How can a small protein cover oily patches on its target while also satisfying the charged and polar groups around them? That is the problem posed by this site on the Holliday junction branch migration complex subunit RuvA from an Armatimonadota bacterium, where leucines, prolines and a tryptophan lie beside arginines and a glutamate-rich loop.

Target sequence: MIGYLRGNLMDLDEERVILAVGGVGYEVVMPAIEMRALRARLGEALHDPDQMREAEVDLYVYEHTADRQPTTLFGFNQRLEKEFFRLLITVADIGPATAAKAMAIPVAELAAAIERRDVRALSALPGIGKRKAEQIVATLKGKALPFCLAPLPDLEEAPAPEQAEQFIQDVEQILIEQLGYKAHEAQGMIARALQRRPELADAQQLLEEIWTGEKPA

Starting minibinder: NDERLLKYLLKKERKFEEIIEAYKPKWGADYQFKSEQERRIFIALALSYLDTKKRIARVEARIAAQ

Co-folded model of the target and the binder:
Amino acid sequence: MIGYLRGNLMDLDEERVILAVGGVGYEVVMPAIEMRALRARLGEALHDPDQMREAEVDLYVYEHTADRQPTTLFGFNQRLEKEFFRLLITVADIGPATAAKAMAIPVAELAAAIERRDVRALSALPGIGKRKAEQIVATLKGKALPFCLAPLPDLEEAPAPEQAEQFIQDVEQILIEQLGYKAHEAQGMIARALQRRPELADAQQLLEEIWTGEKPA
Amino acid sequence: NDERLLKYLLKKERKFEEIIEAYKPKWGADYQFKSEQERRIFIALALSYLDTKKRIARVEARIAAQ
Repeated sequence: MIGYLRGNLMDLDEERVILAVGGVGYEVVMPAIEMRALRARLGEALHDPDQMREAEVDLYVYEHTADRQPTTLFGFNQRLEKEFFRLLITVADIGPATAAKAMAIPVAELAAAIERRDVRALSALPGIGKRKAEQIVATLKGKALPFCLAPLPDLEEAPAPEQAEQFIQDVEQILIEQLGYKAHEAQGMIARALQRRPELADAQQLLEEIWTGEKPA
Repeated sequence: NDERLLKYLLKKERKFEEIIEAYKPKWGADYQFKSEQERRIFIALALSYLDTKKRIARVEARIAAQ
């Protein structure tokens, strides 16, 4: 399952990008707000094909597979935005294509509208009528609060590319500072997870292994 | 400007702390998540909070260098 891509931008149109990764071109569908943020980040490079092909782009990816359909990849600039998309498609009658179309404003604003039960604001979104807006509120109220903290593209700088060797330090810091483990406890949890899966390459995978690999009996 | 950005980021940092703390009691003593969805959301939240702290440090360094 493809969850993340880092590659060079080969092409884009209104809805999709093609990323070259290791000689393979991945076609990635971009929700409107994600594409707008990506285009804004690339700026002048979009007007020069040589600069565009030199642009390195990182995307979090949701892989959608449907019976008898080609696999579709949906791309997101941030982890929280991908997880919001995953949450949105749990709503009845909201599939991946509808959710991607509806993501036309910042995720923080979408999440805030859900939490205040603002059916009018939600029904103004592309592809979302009153019935779907009511279903979104009924299903997701109380669950969308973390996503109110998603980045606002107009106010926040693009994040620096993640350094491959820092993910262990990042996980250790989360365990100690956010969750209150002692340093030796955090280090032990990390060491055991890496012993179980030495191929782990990012902070999300390591945290998932820590919490799924140490089940109580 | 950087001082306004810093004020915004510090407010956001405090909100992250409140939300992370509120979600901790739901995990029990061993941080067991009730669902795969809850685990994924928490991981995304925790990593976003760390990124916000790193951004605060960078903005503070820029202000100090003025």

All structures here are model-generated, and every effect on binding is predicted from them rather than measured.

The binder has 66 residues, so any higher residue number belongs to the target. Its first helix runs past target Leu149, a connecting loop reaches target Tyr181 and Trp211, and its second helix spans the site. Each mutant is made from, and compared with, the best design so far, called the incumbent.

## Mutant 1

K12E, F16Y and Y49G: keep or toss, binding-wise?

Result: Toss; predicted binding worsens. In the binder's first helix, Lys12 forms a salt bridge with target Glu156 and a hydrogen bond to the Leu149 backbone. Glutamate makes neither. Binder Tyr16 lies against target Leu80 instead of Leu149, and Gly49, in the second helix, has no side chain to rest on Gln178. Any of these changes could contribute.

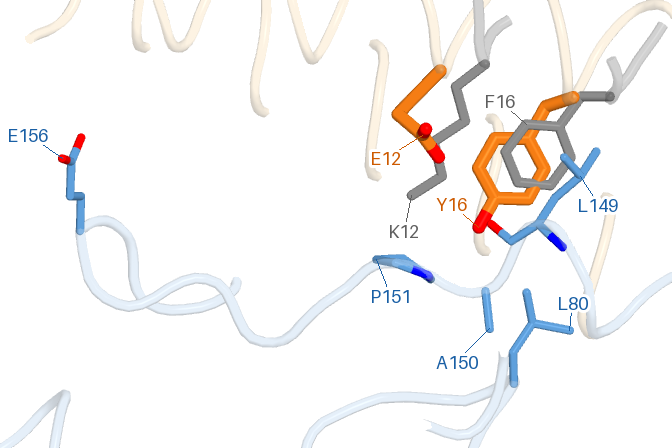
K12E and F16Y near target Leu80, Leu149 and Glu156, with old side chains gray, new ones orange and target residues blue. Only one of the repeated predictions is pictured each time, with dashes for its possible hydrogen bonds; the text follows the consensus of the predictions, so the two can differ.

## Mutant 2

With F42L, A44V and R55N, is binding tightened or loosened?

Result: Seemingly neither, by prediction, so the incumbent stays. Along the second helix, Leu42 keeps target Trp211 but loses Leu179, and Val44 has the same neighbors as alanine. Asn55 gives up a salt bridge to target Glu156, perhaps offset by a new one between binder Arg58 and target Glu157.

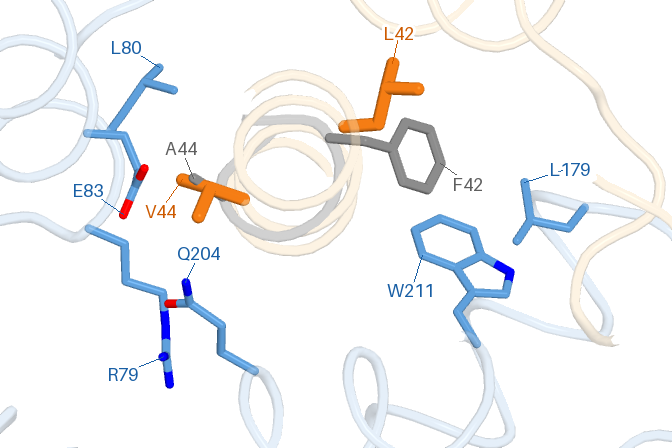
A44V and F42L with target Arg79, Leu80, Glu83, Leu179 and Trp211.

## Mutant 3

In which direction do L5I, K12T and K24W push binding?

Result: Steeply downward, as modelled. Among these first-helix positions, 5 only grazes the target before and after. Thr12 still touches target Leu149 but loses lysine's salt bridge and hydrogen bond, while Trp24 drops a bond to the Gln178 backbone. The missing polar links are a plausible cause.

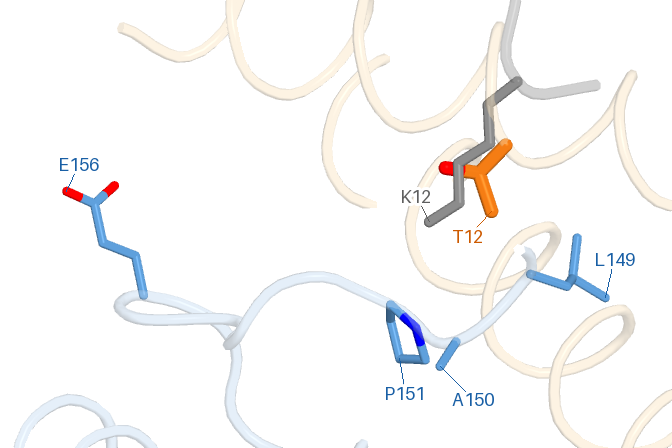
K12T beside target Leu149 and Glu156.

## Mutant 4

Is the variant with A46Q, S48N and R55L an upgrade or a downgrade?

Result: A predicted upgrade, and all three second-helix mutations carry forward. Gln46 keeps alanine's contacts, adds packing against target Gln178 and hydrogen-bonds to Trp211. Asn48 stays on target Leu80 and bonds to the Leu149 backbone. Leu55 gives up arginine's polar links but lies against Glu156 and Glu157. The two amides may help by reaching partners that shorter side chains miss, though neither is tested alone.

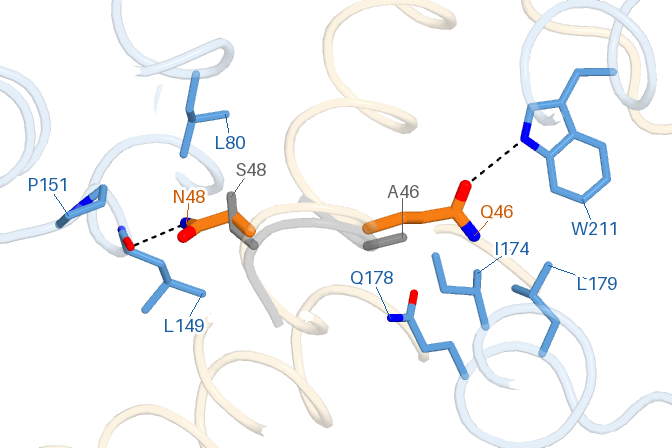
A46Q and S48N among target Leu80, Leu149, Ile174, Gln178 and Trp211.

## Mutant 5

Would Y31V, R58H and R62Y help or hurt the interaction?

Result: Hurt, and badly, in the prediction. In the binder's loop, Val31 keeps target Trp211 but loses tyrosine's packing and hydrogen bond with Tyr181. Binder Arg58 and Arg62 both pair with target Glu157, whereas their largely uncharged replacements find no lasting partner. Lost charge attraction probably contributes.

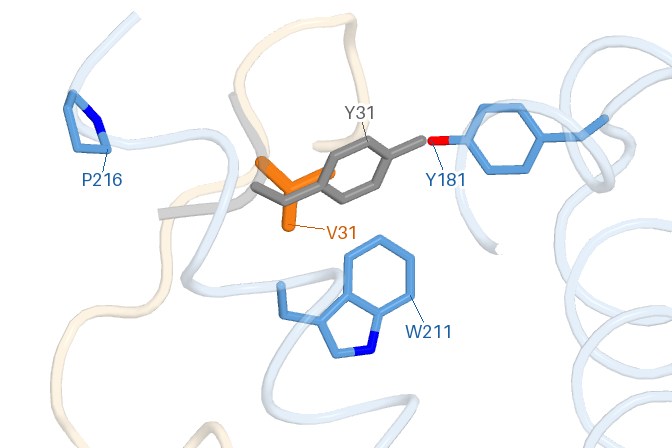
Y31V near target Tyr181 and Trp211.

## Mutant 6

Does combining Q37R, A44V and L45F help or hurt?

Result: It hurts predicted binding greatly. The mutant cannot be placed reliably, so its contacts are unknown. In the incumbent, Gln37 lies near target Arg86, which might repel an arginine, and Leu45 rests on Pro146, where phenylalanine might not fit. A44V is a weaker suspect, since mutant 2 accommodates it.

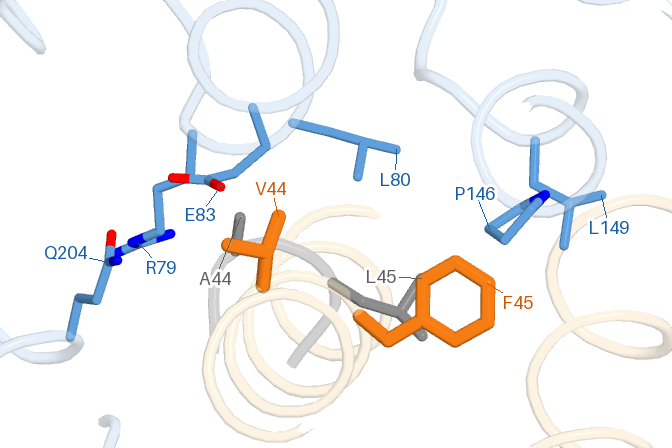
A44V and L45F with target Arg79, Leu80 and Pro146.

## Mutant 7

Q37M, L45V and Y49S: keep or toss?

Result: Toss; computed binding is far worse, and no dependable bound arrangement emerges. Shortening binder Leu45 and Tyr49 may strip away their packing on target Pro146 and Gln178. Gln37 makes only glancing contact to begin with.

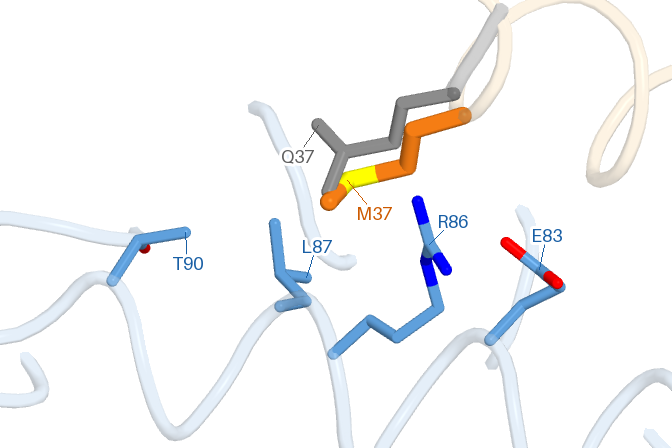
Q37M near target Arg86, Leu87 and Thr90.

## Mutant 8

With R40K, F42N and L47A, is binding tightened or loosened?

Result: Much loosened, by the look of the prediction. The mutant's position is uncertain, leaving only the old contacts as clues. Binder Leu47 nestles against target Arg79, Gln204 and Leu207, a space alanine would probably underfill. Lysine may not reproduce Arg40's salt bridge to target Glu83, and Asn42 would put a polar group near Leu179 and Trp211.

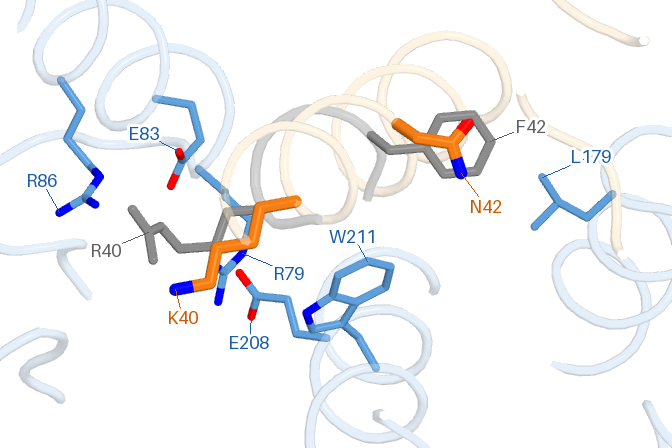
R40K and F42N with target Glu83, Arg86, Leu179 and Trp211.

## Mutant 9

In which direction do F33V, A44V and Q46Y push binding?

Result: Downward, as computed. In the binder's loop, Val33 loses phenylalanine's contact with target Trp211. Tyr46 still lies against Ile174 and Gln178, but the hydrogen bonds to Gln178 and Trp211 disappear. Val44 adds contact with target Glu83, apparently too little to compensate.

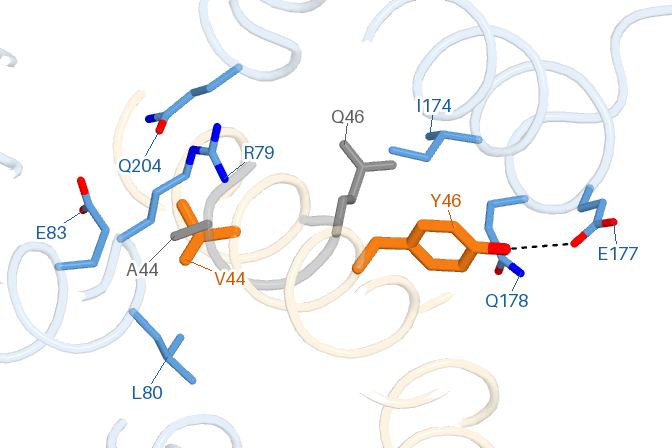
Q46Y and A44V with target Leu80, Glu83, Ile174 and Gln178.

## Mutant 10

Is the variant with Y8W, L50T and K54A an upgrade or a downgrade?

Result: A large predicted downgrade, with no trustworthy complex to inspect. Binder Tyr8 lies along target Leu152 and Leu155 and hydrogen-bonds to Glu156, an arrangement tryptophan may disturb. Threonine likely covers target Ile174 less well than Leu50, and alanine cannot replace Lys54's salt bridge to Asp170.

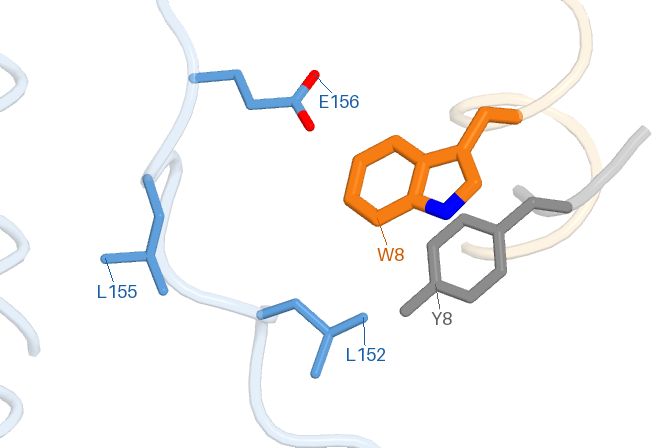
Y8W beside target Leu152, Leu155 and Glu156.

## Mutant 11

Would K15H, I41Y and L55H help or hurt the interaction?

Result: Hurt severely, according to the model, which cannot settle on a placement. Binder Ile41 fits against target Pro146 and Phe147, where tyrosine may be too bulky. The histidines could also disrupt the packing of Lys15 on target Leu149 and of Leu55 on Glu156 and Glu157.

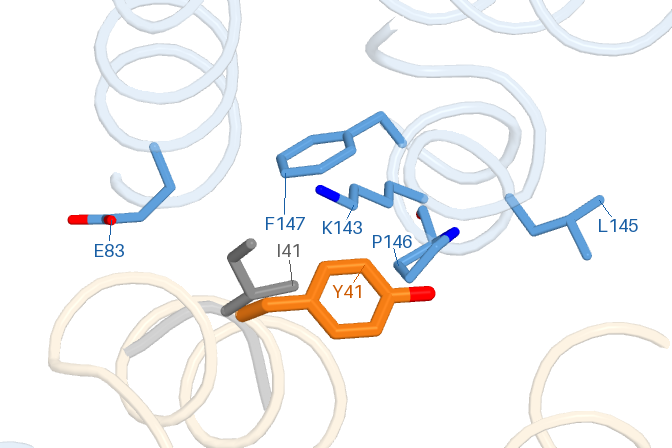
I41Y, overlaid on the incumbent's pose, near target Pro146 and Phe147.

## Mutant 12

Does combining K15H, D30E and D51N help or hurt?

Result: It hurts; expected binding falls sharply, and the new interface is unresolved. Binder Asp30 and Asp51 touch target Pro216 and Pro159, contacts that do not explain why mild substitutions would cost so much. K15H appears in both this mutant and the previous one, which raises suspicion without isolating it.

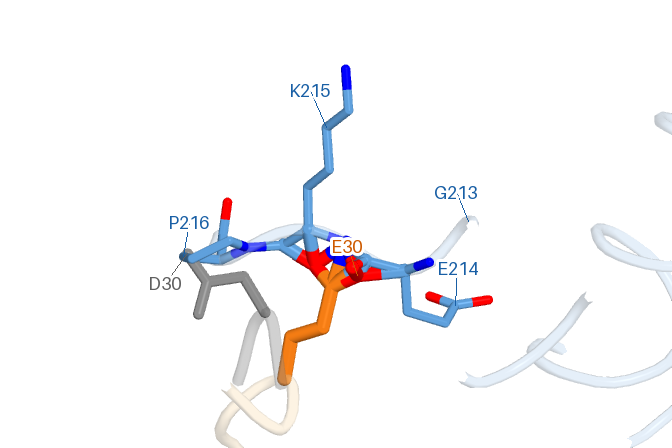
D30E near target Glu214, Lys215 and Pro216.

## Mutant 13

W27Y, D30K and R40H: keep or toss?

Result: Toss; modelled binding worsens. In the binder's loop, Tyr27 loses a faint contact with target Leu179, while Lys30 stays on Pro216. His40 trades arginine's salt bridge with target Glu83 for a hydrogen bond to Glu208. That may be a poor exchange, even though it removes a positive charge from beside target Arg86.

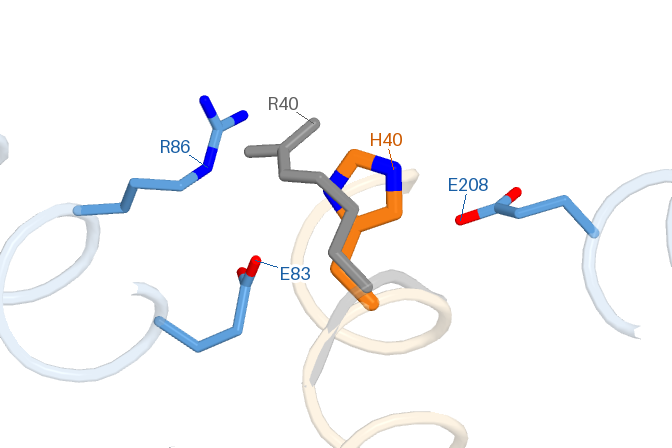
R40H among target Glu83, Arg86 and Glu208.

## Mutant 14

With K15M, F16Y and Y23I, is binding tightened or loosened?

Result: Tightened, the prediction says, and all three first-helix mutations join the incumbent. Met15 covers target Leu149 without lysine's charge, and Tyr16 keeps its ring there while adding a hydrogen bond to that residue's backbone. Ile23 only brushes target Pro146, where tyrosine makes fuller contact. A better match to Leu149 is the likely explanation, but F16Y also appears in the losing mutant 1, so context seems to matter.

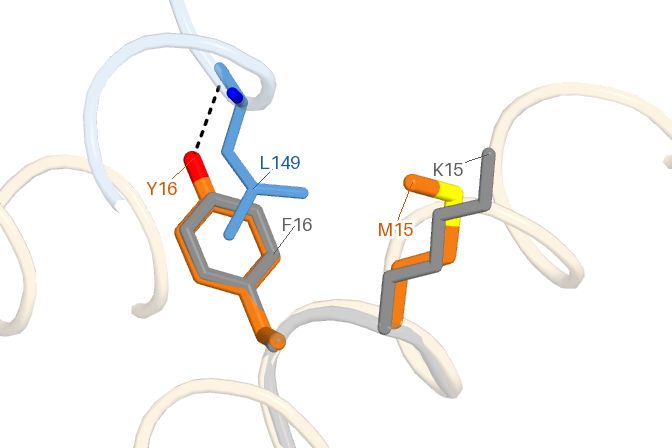
F16Y and K15M around target Leu149.

## Mutant 15

In which direction do K12R, Y31F and R58D push binding?

Result: Far downward, by prediction. Binder Arg12 keeps the positive charge yet loses lysine's links to target Leu149 and Glu156, suggesting that shape matters too. Asp58 loses the salt bridge to target Glu157 and the hydrogen bond to the Ala158 backbone. Phe31 retains its aromatic neighbors and adds target Leu179, so it seems less to blame.

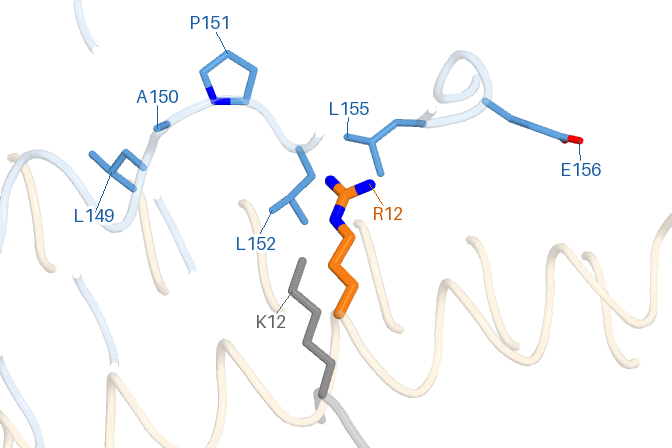
K12R near target Leu149, Leu152 and Glu156.

## What this target wants

The best design overall is mutant 14, which carries K15M, F16Y, Y23I, A46Q, S48N and R55L. Its interface is modelled with confidence, and it is predicted to bind better than the start.

Final sequence: NDERLLKYLLKKERMYEEIIEAIKPKWGADYQFKSEQERRIFIALQLNYLDTKKLIARVEARIAAQ

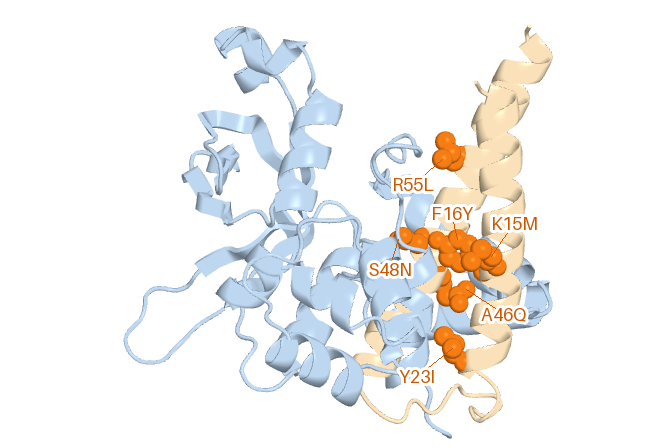
The whole final complex, with the target pale blue, the binder pale orange and side chains that differ from the start as orange spheres.

Because the mutations come in groups, each position's preference is an inference. The predictions favor a nonpolar core on the binder's second helix: Ile41 and Leu45 on target Pro146, Ile43 and Leu47 on Leu207, and Leu50 on Ile174. They also favor aromatic rings at binder positions 31 and 33 beside target Trp211, and methionine and tyrosine at 15 and 16 around Leu149.

Amides suit binder positions 46 and 48, although their hydrogen bonds vary between models. In the final one, Gln46 bonds to target Gln178 and Asn48 simply rests on Leu80. Around this core, the predictions favor positive charges facing target acids: Lys12 with Glu156, Arg40 with Glu83, Lys54 with Asp170, and Arg58 and Arg62 with Glu157.

They argue against shrinking the core leucines, putting bulky rings at 41, 45 or 46, placing histidine at 15, removing those paired charges, or replacing Lys12, even with arginine.